# Design review: an antibody Fv against a Caulobacteraceae STAS-like domain-containing protein

Target sequence: MSKFLMAMETIDLARDFHRSPLGRTRTQGRFSGEAFREDKLRPALKRASIVRIDVDGASGLSTGFLDESFAGLVRDRTLTKDEFFDRVKIIATRDPAVIEEVRTFVIRAHKQLR

Starting Fv, numbered sequentially along each chain: VH: QVQLQQSDAELVKPGASVKISCKASGYTFTGSFMHWAKQKPEQGLEWIGYIFPGSGITKYNEKFKGKATLTADKSSSTAYMQLNSLTSEDSAVYFCKRGEQSHWGQGTTLTVSS VL: DIQMTQSPASLSVSVGETVTITCRASENVFYFLAWYQQKQGKSPQLLVYAAFTLKDGVPSRFSGSGSGTQYSLKINSLQSEDFGSYYCQHSFDFPFTFGGGTRLEIK

Modelled complex:
Amino acid sequence: MSKFLMAMETIDLARDFHRSPLGRTRTQGRFSGEAFREDKLRPALKRASIVRIDVDGASGLSTGFLDESFAGLVRDRTLTKDEFFDRVKIIATRDPAVIEEVRTFVIRAHKQLR
Amino acid sequence: QVQLQQSDAELVKPGASVKISCKASGYTFTGSFMHWAKQKPEQGLEWIGYIFPGSGITKYNEKFKGKATLTADKSSSTAYMQLNSLTSEDSAVYFCKRGEQSHWGQGTTLTVSS
Amino acid sequence: DIQMTQSPASLSVSVGETVTITCRASENVFYFLAWYQQKQGKSPQLLVYAAFTLKDGVPSRFSGSGSGTQYSLKINSLQSEDFGSYYCQHSFDFPFTFGGGTRLEIK
């Protein structure tokens, strides 16, 4: 089991990644969901038991970006659905629908594995 | 099926210590948080803290630092809470709980009486 | 600490009525909020997590809603088995505090 360095870490999506991330896979762009998941989110999940992602500084968050960034962790079995909801926490004040969309994608990814 | 089986009720004298156990089954013990909560009669619930058994990382409500110590034994899938320097204020039902989306243990009643 | 203020503290209602229980956080909890039901003498049971997701097996007459600092649990057409105590809890930041509870009683 991985040794966490801290209990909680926060990623600022706009500051730490990109203000307008776009696309699902790396072939669709440098600031895609796959890129965020692999370059920022997965490393943070290895360092901290809980990772918060503040999305308020970013705009134009597509369904493909959100699905690949977050539900990709459930599809590839990095986290179960329950582990995801315990460990990954999205801060979305300006567009709360982002939280609902990610929840939907995670639940769908979980059901598709069954 | 997730099951959390807690140790039996305890009747102890002030100043003593007690160790309450919570044996887990039906999920990967090292991959989920184990939380503890206190409930006094006619009062609400208080969150004591958690342990992540895979790493041993703990987090405590400041109110319970020094009072409670959370540990886990990976080989037996059992979480423990030790309560020290008991007073009548520690008389309560104590619960273990897996993560945010799972069942609670059945509760362990602690009575501190002279 | 994020304080959770739950209202009302108690309600007397009849079977078939619809009730709403409210939980107000002193700070935004970003949908990291759960609702529990506790029957007398029993452990709490999860009803709703992530603010509005019903746990498997929970009747659809229960629903969660809200955002930011204010969240609600709604119970449509109360059944006799719904009487008991209800608690919210946030899990956004430490400590993960509970609301003070709502006792739902038969009128």
């Amino acid at each position: 089991m991985s040794k966490f360095l801290m209990a909680m870490e926060t990623i600022d999506l706009a500051r730490d990644f990109h203000r307008s991330p776009l696309g699902r896979t790396r072939t669709q762009g440098r600031f895609s969901g796959e890129a965020f998941r692999e370059d920022k989110l997965r490393p943070a999940l290895k360092r901290a038991s809980i990772v918060r992602i503040d999305v308020d500084g970013a705009s134009g968050l597509s369904t493909g970006f959100l699905d690949e960034s977050f539900a990709g962790l459930v599809r590839d079995r990095t986290l179960t659905k329950d582990e995801f909801f315990d460990r990954v926490k999205i801060i979305a004040t300006r567009d709360p629908a982002v939280i609902e969309e990610v929840r939907t994608f995670v639940i769908r990814a979980h059901k598709q594995l069954r | 099926q997730v099951q959390l089986q807690q140790s039996d009720a305890e009747l102890v004298k002030p100043g003593a210590s007690v160790k309450i156990s919570c044996k887990a089954s039906g999920y990967t013990f090292t991959g989920s948080f184990m939380h503890w909560a206190k409930q006094k009669p006619e009062q609400g619930l208080e969150w004591i803290g958690y342990i992540f058994p895979g790493s041993g990382i703990t987090k405590y409500n400041e109110k319970f630092k020094g009072k409670a110590t959370l540990t886990a034994d990976k080989s037996s899938s059992t979480a423990y809470m030790q309560l020290n320097s008991l007073t009548s204020e520690d008389s309560a039902v104590y619960f273990c709980k897996r993560g945010e989306q799972s069942h609670w243990g059945q509760g362990t009643t602690l009575t501190v009486s002279s | 600490d994020i304080q959770m203020t739950q209202s009302p503290a108690s309600l007397s209602v009849s079977v078939g009525e619809t009730v709403t229980i409210t939980c107000r956080a002193s700070e935004n909890v970003f949908y990291f909020l759960a609702w529990y039901q506790q029957k007398q003498g029993k452990s709490p049971q999860l009803l709703v997590y992530a603010a509005f997701t019903l746990k498997d097996g929970v009747p659809s007459r229960f629903s969660g809603s809200g955002s930011g600092t204010q969240y609600s649990l709604k119970i449509n057409s109360l059944q006799s088995e719904d009487f008991g105590s209800y608690y919210c809890q946030h899990s956004f930041d430490f400590p993960f505090t509970f609301g003070g509870g709502t006792r739902l009683e038969i009128k």

All structures and binding outcomes here were predicted by a computer model, and none was measured.

## 1. VH p.Tyr50Lys

With VH p.Tyr50Lys, the Fv was predicted to bind far worse than the starting design. In CDR-H2, the tyrosine had lightly touched target Ala7, Ser49 and Ile50. The variant could not be placed reliably, so a poor fit between lysine's charge and this uncharged patch was only an inference.

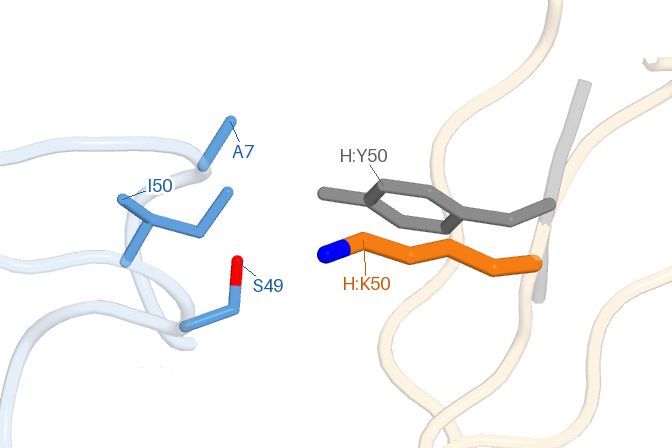
VH p.Tyr50Lys, with the old side chain in gray, the new one in orange, and target Ala7, Ser49 and Ile50 in blue. Here and below, any dashes link polar atoms that lie close in one sampled model; only those that persist from model to model count as bonds in the text.

## 2. VH p.Arg98Ile + VH p.Gln101Tyr + VL p.Tyr49Gln

These three swaps made binding far less likely, by the model, and the starting design remained the parent. In CDR-H3, VH Arg98 had formed a salt bridge with target Asp82, and VH Gln101 had rested against the same residue. Framework VL Tyr49 had no consistent contact. Losing the charge pair may have mattered, but the variant's pose was too uncertain to interpret, and no swap could be blamed alone.

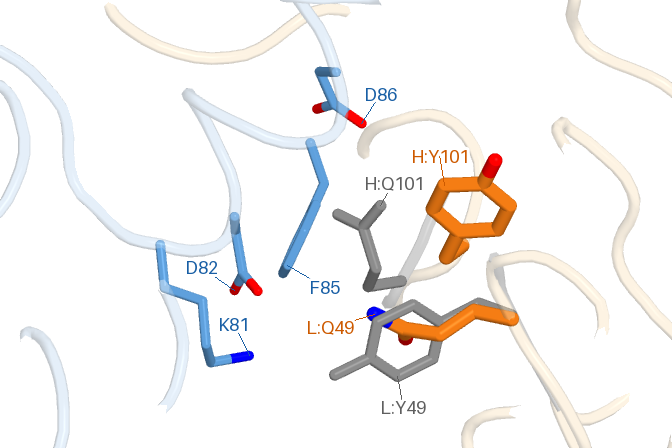
VH p.Gln101Tyr + VL p.Tyr49Gln, overlaid on the parent's pose, with target Lys81, Asp82, Phe85 and Asp86.

## 3. VH p.Gly31Arg

The VH p.Gly31Arg variant was predicted to bind better and became the parent. Glycine in CDR-H1 had only grazed target Glu83. Arginine formed a salt bridge with it, hydrogen-bonded to the backbone of target Thr78 and lay against Met1. Elsewhere, VH Gln101 gained a hydrogen bond to target Asp86, while VH Arg98 lost its salt bridge. Either arginine's reach or the accompanying rearrangement could have helped in this background.

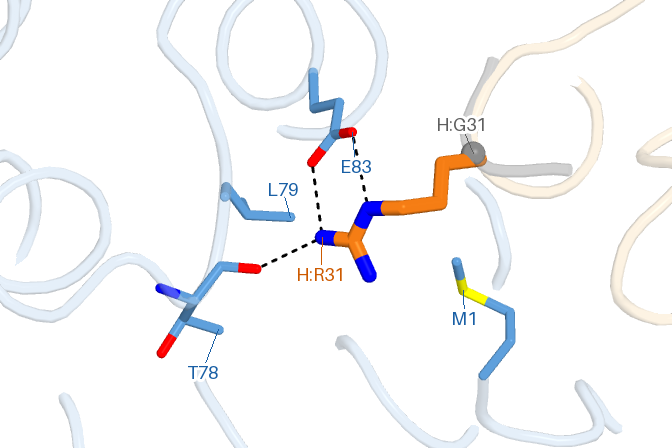
VH p.Gly31Arg with target Met1, Thr78, Leu79 and Glu83.

## 4. VL p.Asn28Ser + VL p.Tyr31Arg + VL p.Ala50Ser

Predicted binding was about the same after these swaps, and the parent was kept. In CDR-L1, VL Arg31 traded tyrosine's packing against target Pro96 and Ile99 for a salt bridge to Glu100. Neither serine held a contact, whereas VL Asn28 had brushed target Thr93 and VL Ala50, in CDR-L2, had met target Arg103 through packing and a backbone hydrogen bond. Gains and losses may have cancelled.

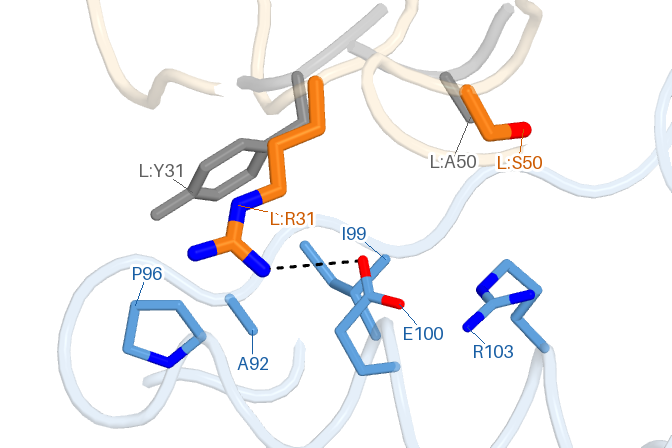
VL p.Tyr31Arg + VL p.Ala50Ser with target Pro96, Ile99, Glu100 and Arg103.

## 5. VH p.Phe52Tyr + VH p.Ser55Leu + VL p.Phe52Leu

This combination was more likely to bind, by the model, and all three swaps passed into the new parent. CDR-H2 changed partners. VH residue 52 left target Met1 and Phe4 for Ser49 and Arg87, hydrogen-bonding to the latter, while VH residue 55 left target Phe4 for Lys46 and Ala48. VH Ile57 also gave up target Phe4, gaining Leu5 and Ala48, and VH Tyr50 gained a hydrogen bond to the backbone of target Ala7.

In CDR-L2, VL Leu52 only skimmed target Glu100, where phenylalanine had covered Glu100 and Arg103. The added hydroxyl and aliphatic bulk plausibly seated CDR-H2 better, but this round did not separate the swaps' effects.

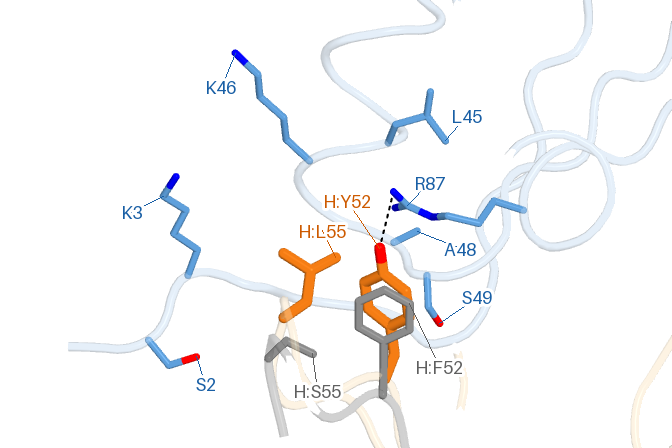
VH p.Phe52Tyr + VH p.Ser55Leu with target residues including Lys46, Ala48, Ser49 and Arg87.

## 6. VH p.Arg31Ser

VH p.Arg31Ser left predicted binding essentially unchanged and was not adopted. Serine hydrogen-bonded to target Glu83, replacing arginine's salt bridge there and dropping the bond to Thr78. VL Tyr31 also lost contact with target Glu100. The positive charge thus appeared dispensable in this parent.

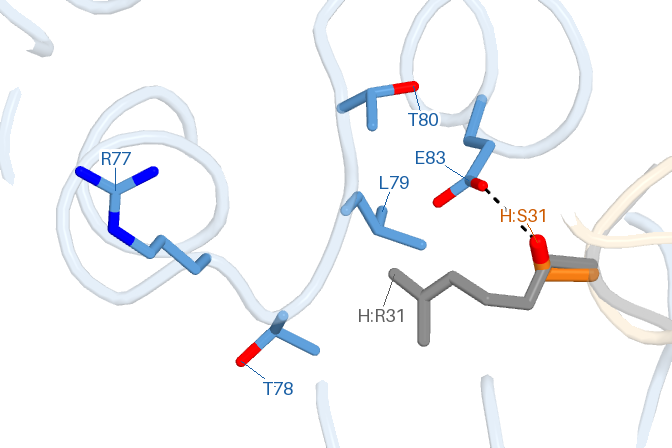
VH p.Arg31Ser with target Arg77 through Thr80 and Glu83.

## 7. VH p.Tyr52Gly

After VH p.Tyr52Gly, the Fv was predicted to bind worse, so tyrosine stayed. Glycine retained neither the packing against target Ser49 and Arg87 nor the hydrogen bond. VH Tyr50 lost its bond to target Ala7, and VH Leu55 exchanged target Lys46 for Phe4. The tyrosine probably helped position its neighbours as well as making its own contacts.

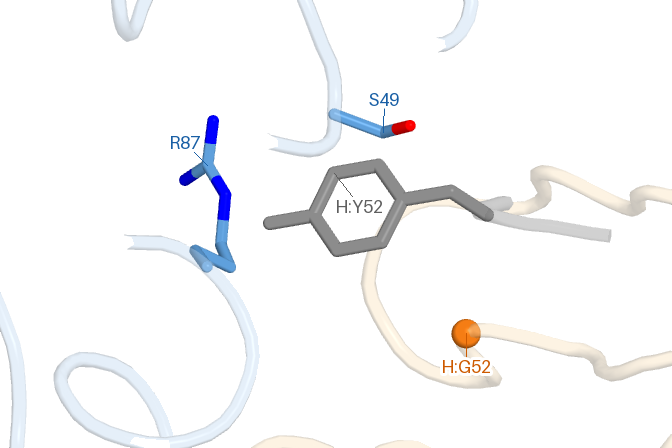
VH p.Tyr52Gly with target Ser49 and Arg87.

## 8. VL p.Asp93Trp

The model found VL p.Asp93Trp about as likely to bind as the parent, which was retained. Aspartate in CDR-L3 had scarcely reached target Met8 and Arg52, while tryptophan lay against both. The site accepted a large ring, but the extra packing brought no evident benefit.

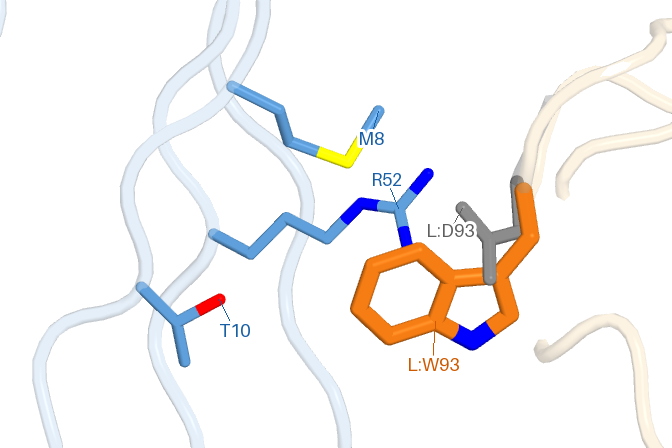
VL p.Asp93Trp with target Met8, Thr10 and Arg52.

## 9. VH p.Ile57Ser

Binding became less likely, by the model, with VH p.Ile57Ser, and the swap was dropped. This CDR-H2 isoleucine had nestled among target Leu5, Met6, Ala7, Ala48 and Ser49. Serine instead hydrogen-bonded to the backbone of target Phe4. VH Tyr52 and Leu55 also picked up target Phe4, and VH Tyr50 lost both its hydrogen bonds. A small polar side chain seemed unable to hold the loop on this largely nonpolar patch.

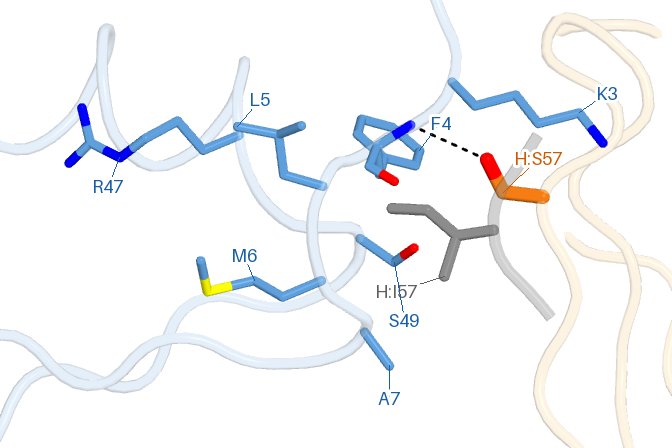
VH p.Ile57Ser with target Lys3 through Ala7, Arg47 and Ser49.

## 10. VH p.Ile57Thr + VL p.Tyr31Met + VL p.Phe94Ile

The triple variant was predicted to bind worse and was set aside. VH Thr57 kept target Met6 and Ala7 and hydrogen-bonded to Ser49, but lost Leu5 and Ala48. VH Tyr50 again lost both hydrogen bonds. VL Met31 preserved packing against target Ile99 and Glu100 without tyrosine's hydrogen bond. In CDR-L3, VL Ile94 lost phenylalanine's contacts with target Ala7, Met8 and Ile50. Reduced hydrophobic coverage was a plausible cause, though each swap's share was unknown.

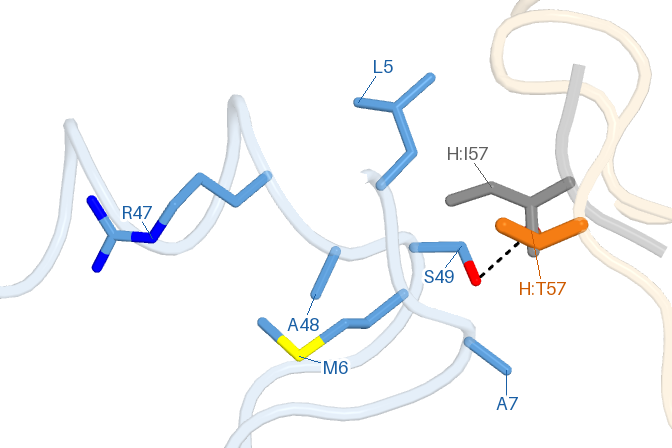
VH p.Ile57Thr with target Leu5 through Ala7 and Arg47 through Ser49.

## 11. VL p.Tyr49Gln

On its own, VL p.Tyr49Gln made little difference to predicted binding, and the parent stood. In this parent, the framework tyrosine had hydrogen-bonded to target Lys81 and leaned on Phe85, while glutamine merely brushed Asp82. VL Tyr31 lost its bond to target Glu100, but a new one between VL Thr53 and target Arg103 may have offset the losses.

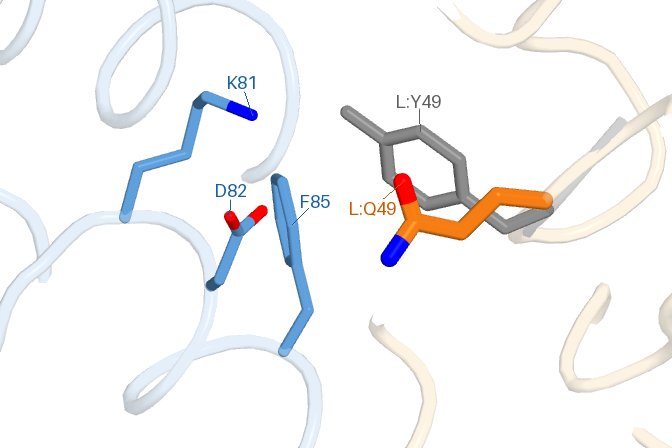
VL p.Tyr49Gln with target Lys81, Asp82 and Phe85.

## 12. VH p.Tyr52His

VH p.Tyr52His made the Fv far less likely to bind, by the model, and was discarded. Though aromatic and capable of hydrogen bonding, the shorter histidine kept none of tyrosine's contacts with target Ser49 and Arg87. VH Tyr50, Leu55 and Ile57 each lost a contact too. Tyrosine's reach probably mattered, but the contacts did not explain why histidine cost more than glycine.

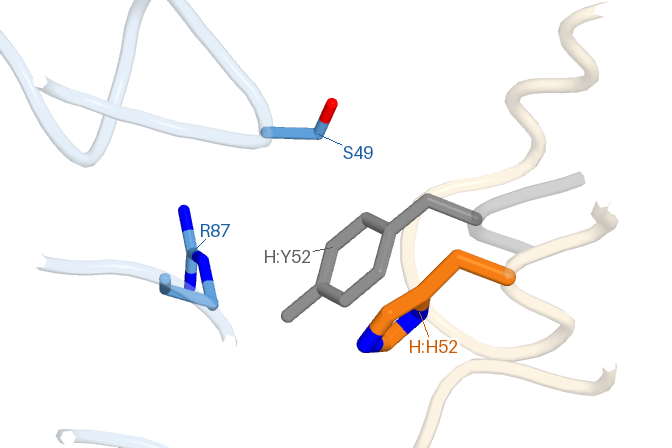
VH p.Tyr52His with target Ser49 and Arg87.

## 13. VH p.Gly54Pro

The VH p.Gly54Pro variant was predicted to bind about as well as the parent and did not replace it. Neither residue engaged the target consistently, although VL Thr53 gained a hydrogen bond to target Arg103. CDR-H2 apparently tolerated a more constrained backbone here.

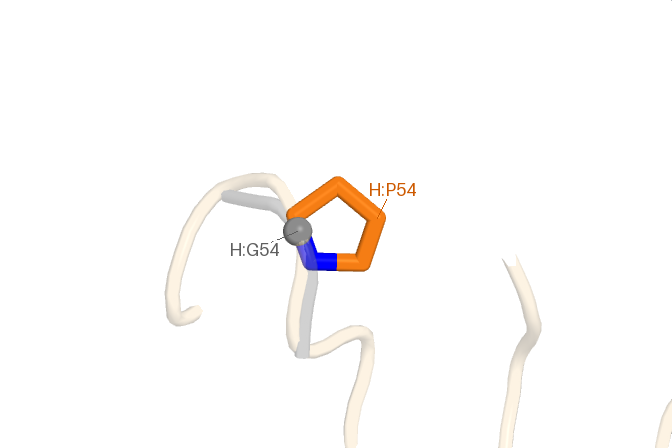
VH p.Gly54Pro, with no target residue near enough to be drawn.

## 14. VH p.Arg31Gly

The reversion VH p.Arg31Gly left the modelled likelihood of binding much the same, and the parent kept arginine. Glycine lost the bond to target Thr78 and the salt bridge to Glu83, which it only grazed. Together with round 6, this suggested that arginine's earlier advantage had faded after the round 5 swaps.

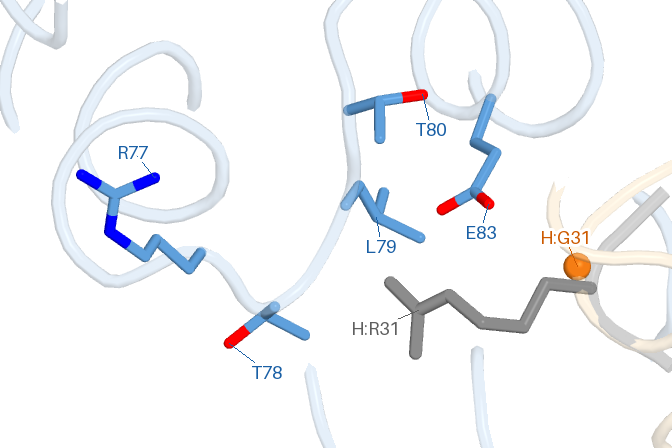
VH p.Arg31Gly with target Arg77 through Thr80 and Glu83.

## 15. VH p.Glu100Tyr

Predicted binding held roughly level with VH p.Glu100Tyr, which was not carried forward. The CDR-H3 glutamate had formed a salt bridge with target Lys89 and a backbone hydrogen bond to Asp86, while sitting near that aspartate's negative charge. Tyrosine replaced these with packing against target Phe85 and Asp86, and VH Gln101 lost its hydrogen bond. New packing and reduced repulsion may have balanced the lost bonds.

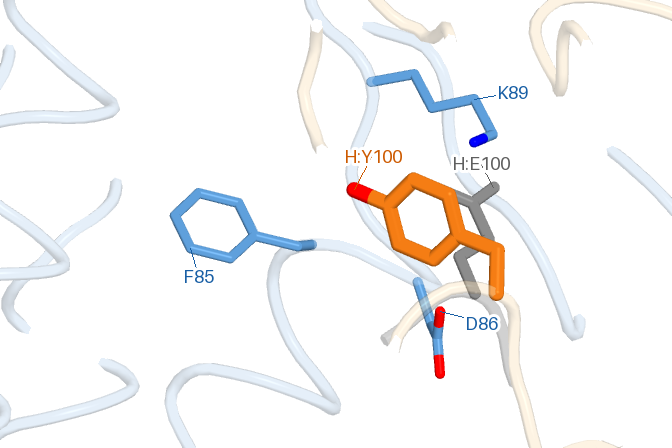
VH p.Glu100Tyr with target Phe85, Asp86 and Lys89.

## 16. VH p.Glu100Val

With VH p.Glu100Val, the Fv was about equally likely to bind, by the model, so the parent remained. Valine kept the backbone hydrogen bond to target Asp86 but removed both the attraction to Lys89 and the repulsion from Asp86. Glutamate's charge therefore seemed to offer little net gain.

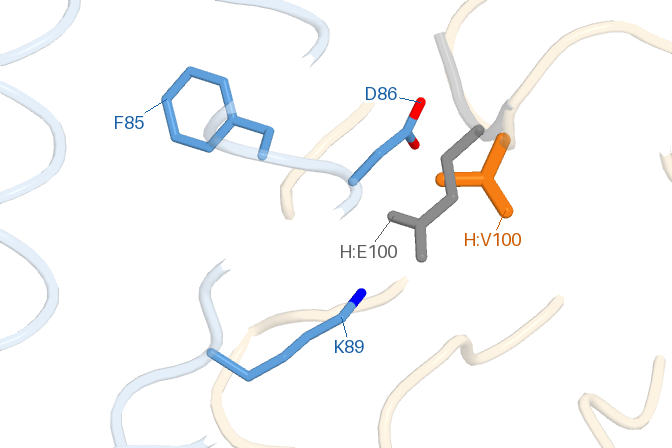
VH p.Glu100Val with target Phe85, Asp86 and Lys89.

## 17. VH p.Gly99Tyr

The VH p.Gly99Tyr variant was predicted to bind far worse and was not kept. Both residues made only marginal contact with target Asp86, but neighbouring VH Glu100 lost its backbone hydrogen bond to it. CDR-H3 may have needed glycine's small size or flexibility. The lost bond alone did not explain the drop, since round 15 had lost it without penalty.

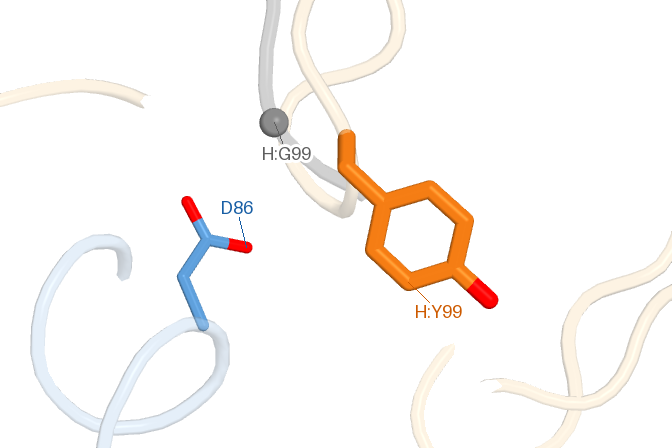
VH p.Gly99Tyr with target Asp86.

## The resulting design and what the target favored

The best design was the round 5 parent, carrying VH p.Gly31Arg + VH p.Phe52Tyr + VH p.Ser55Leu + VL p.Phe52Leu. It was predicted to bind far better than the start, with a confidently modelled interface.

Final sequence: VH: QVQLQQSDAELVKPGASVKISCKASGYTFTRSFMHWAKQKPEQGLEWIGYIYPGLGITKYNEKFKGKATLTADKSSSTAYMQLNSLTSEDSAVYFCKRGEQSHWGQGTTLTVSS VL: DIQMTQSPASLSVSVGETVTITCRASENVFYFLAWYQQKQGKSPQLLVYAALTLKDGVPSRFSGSGSGTQYSLKINSLQSEDFGSYYCQHSFDFPFTFGGGTRLEIK

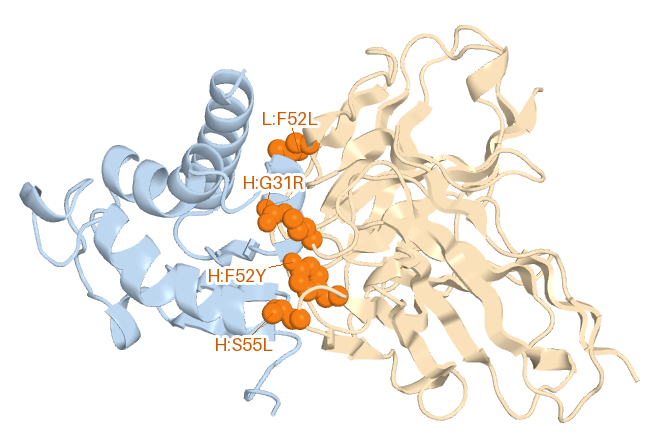
The final complex, with the target in pale blue, the Fv in pale orange and side chains that differ from the start as orange spheres.

The predictions most clearly favored a CDR-H2 seated against target Leu5 through Ala7, Lys46, Ala48 through Ile50, and Arg87. That meant tyrosines at VH 50 and 52, supplying both packing and hydrogen bonds, and hydrophobic isoleucine at VH 57. VH Leu55 and VL Phe94 added nonpolar contact, though both were changed only in combinations. VL aromatics at 30, 31, 32 and 92 covered target Lys89, Ile91 and Ile99, but their individual contributions went untested.

The model was largely indifferent to the swaps tried at VH 54 and 100, VL 49 and 93, and, in the final background, VH 31. It disfavored lysine at VH 50, glycine or histidine at VH 52, a small polar residue at VH 57 and tyrosine's bulk at VH 99. The combination that changed VH Arg98 and Gln101 also warranted caution. Overall, the predictions favored preserving the fit of CDR-H2 and the glycine in CDR-H3 over adding contacts elsewhere.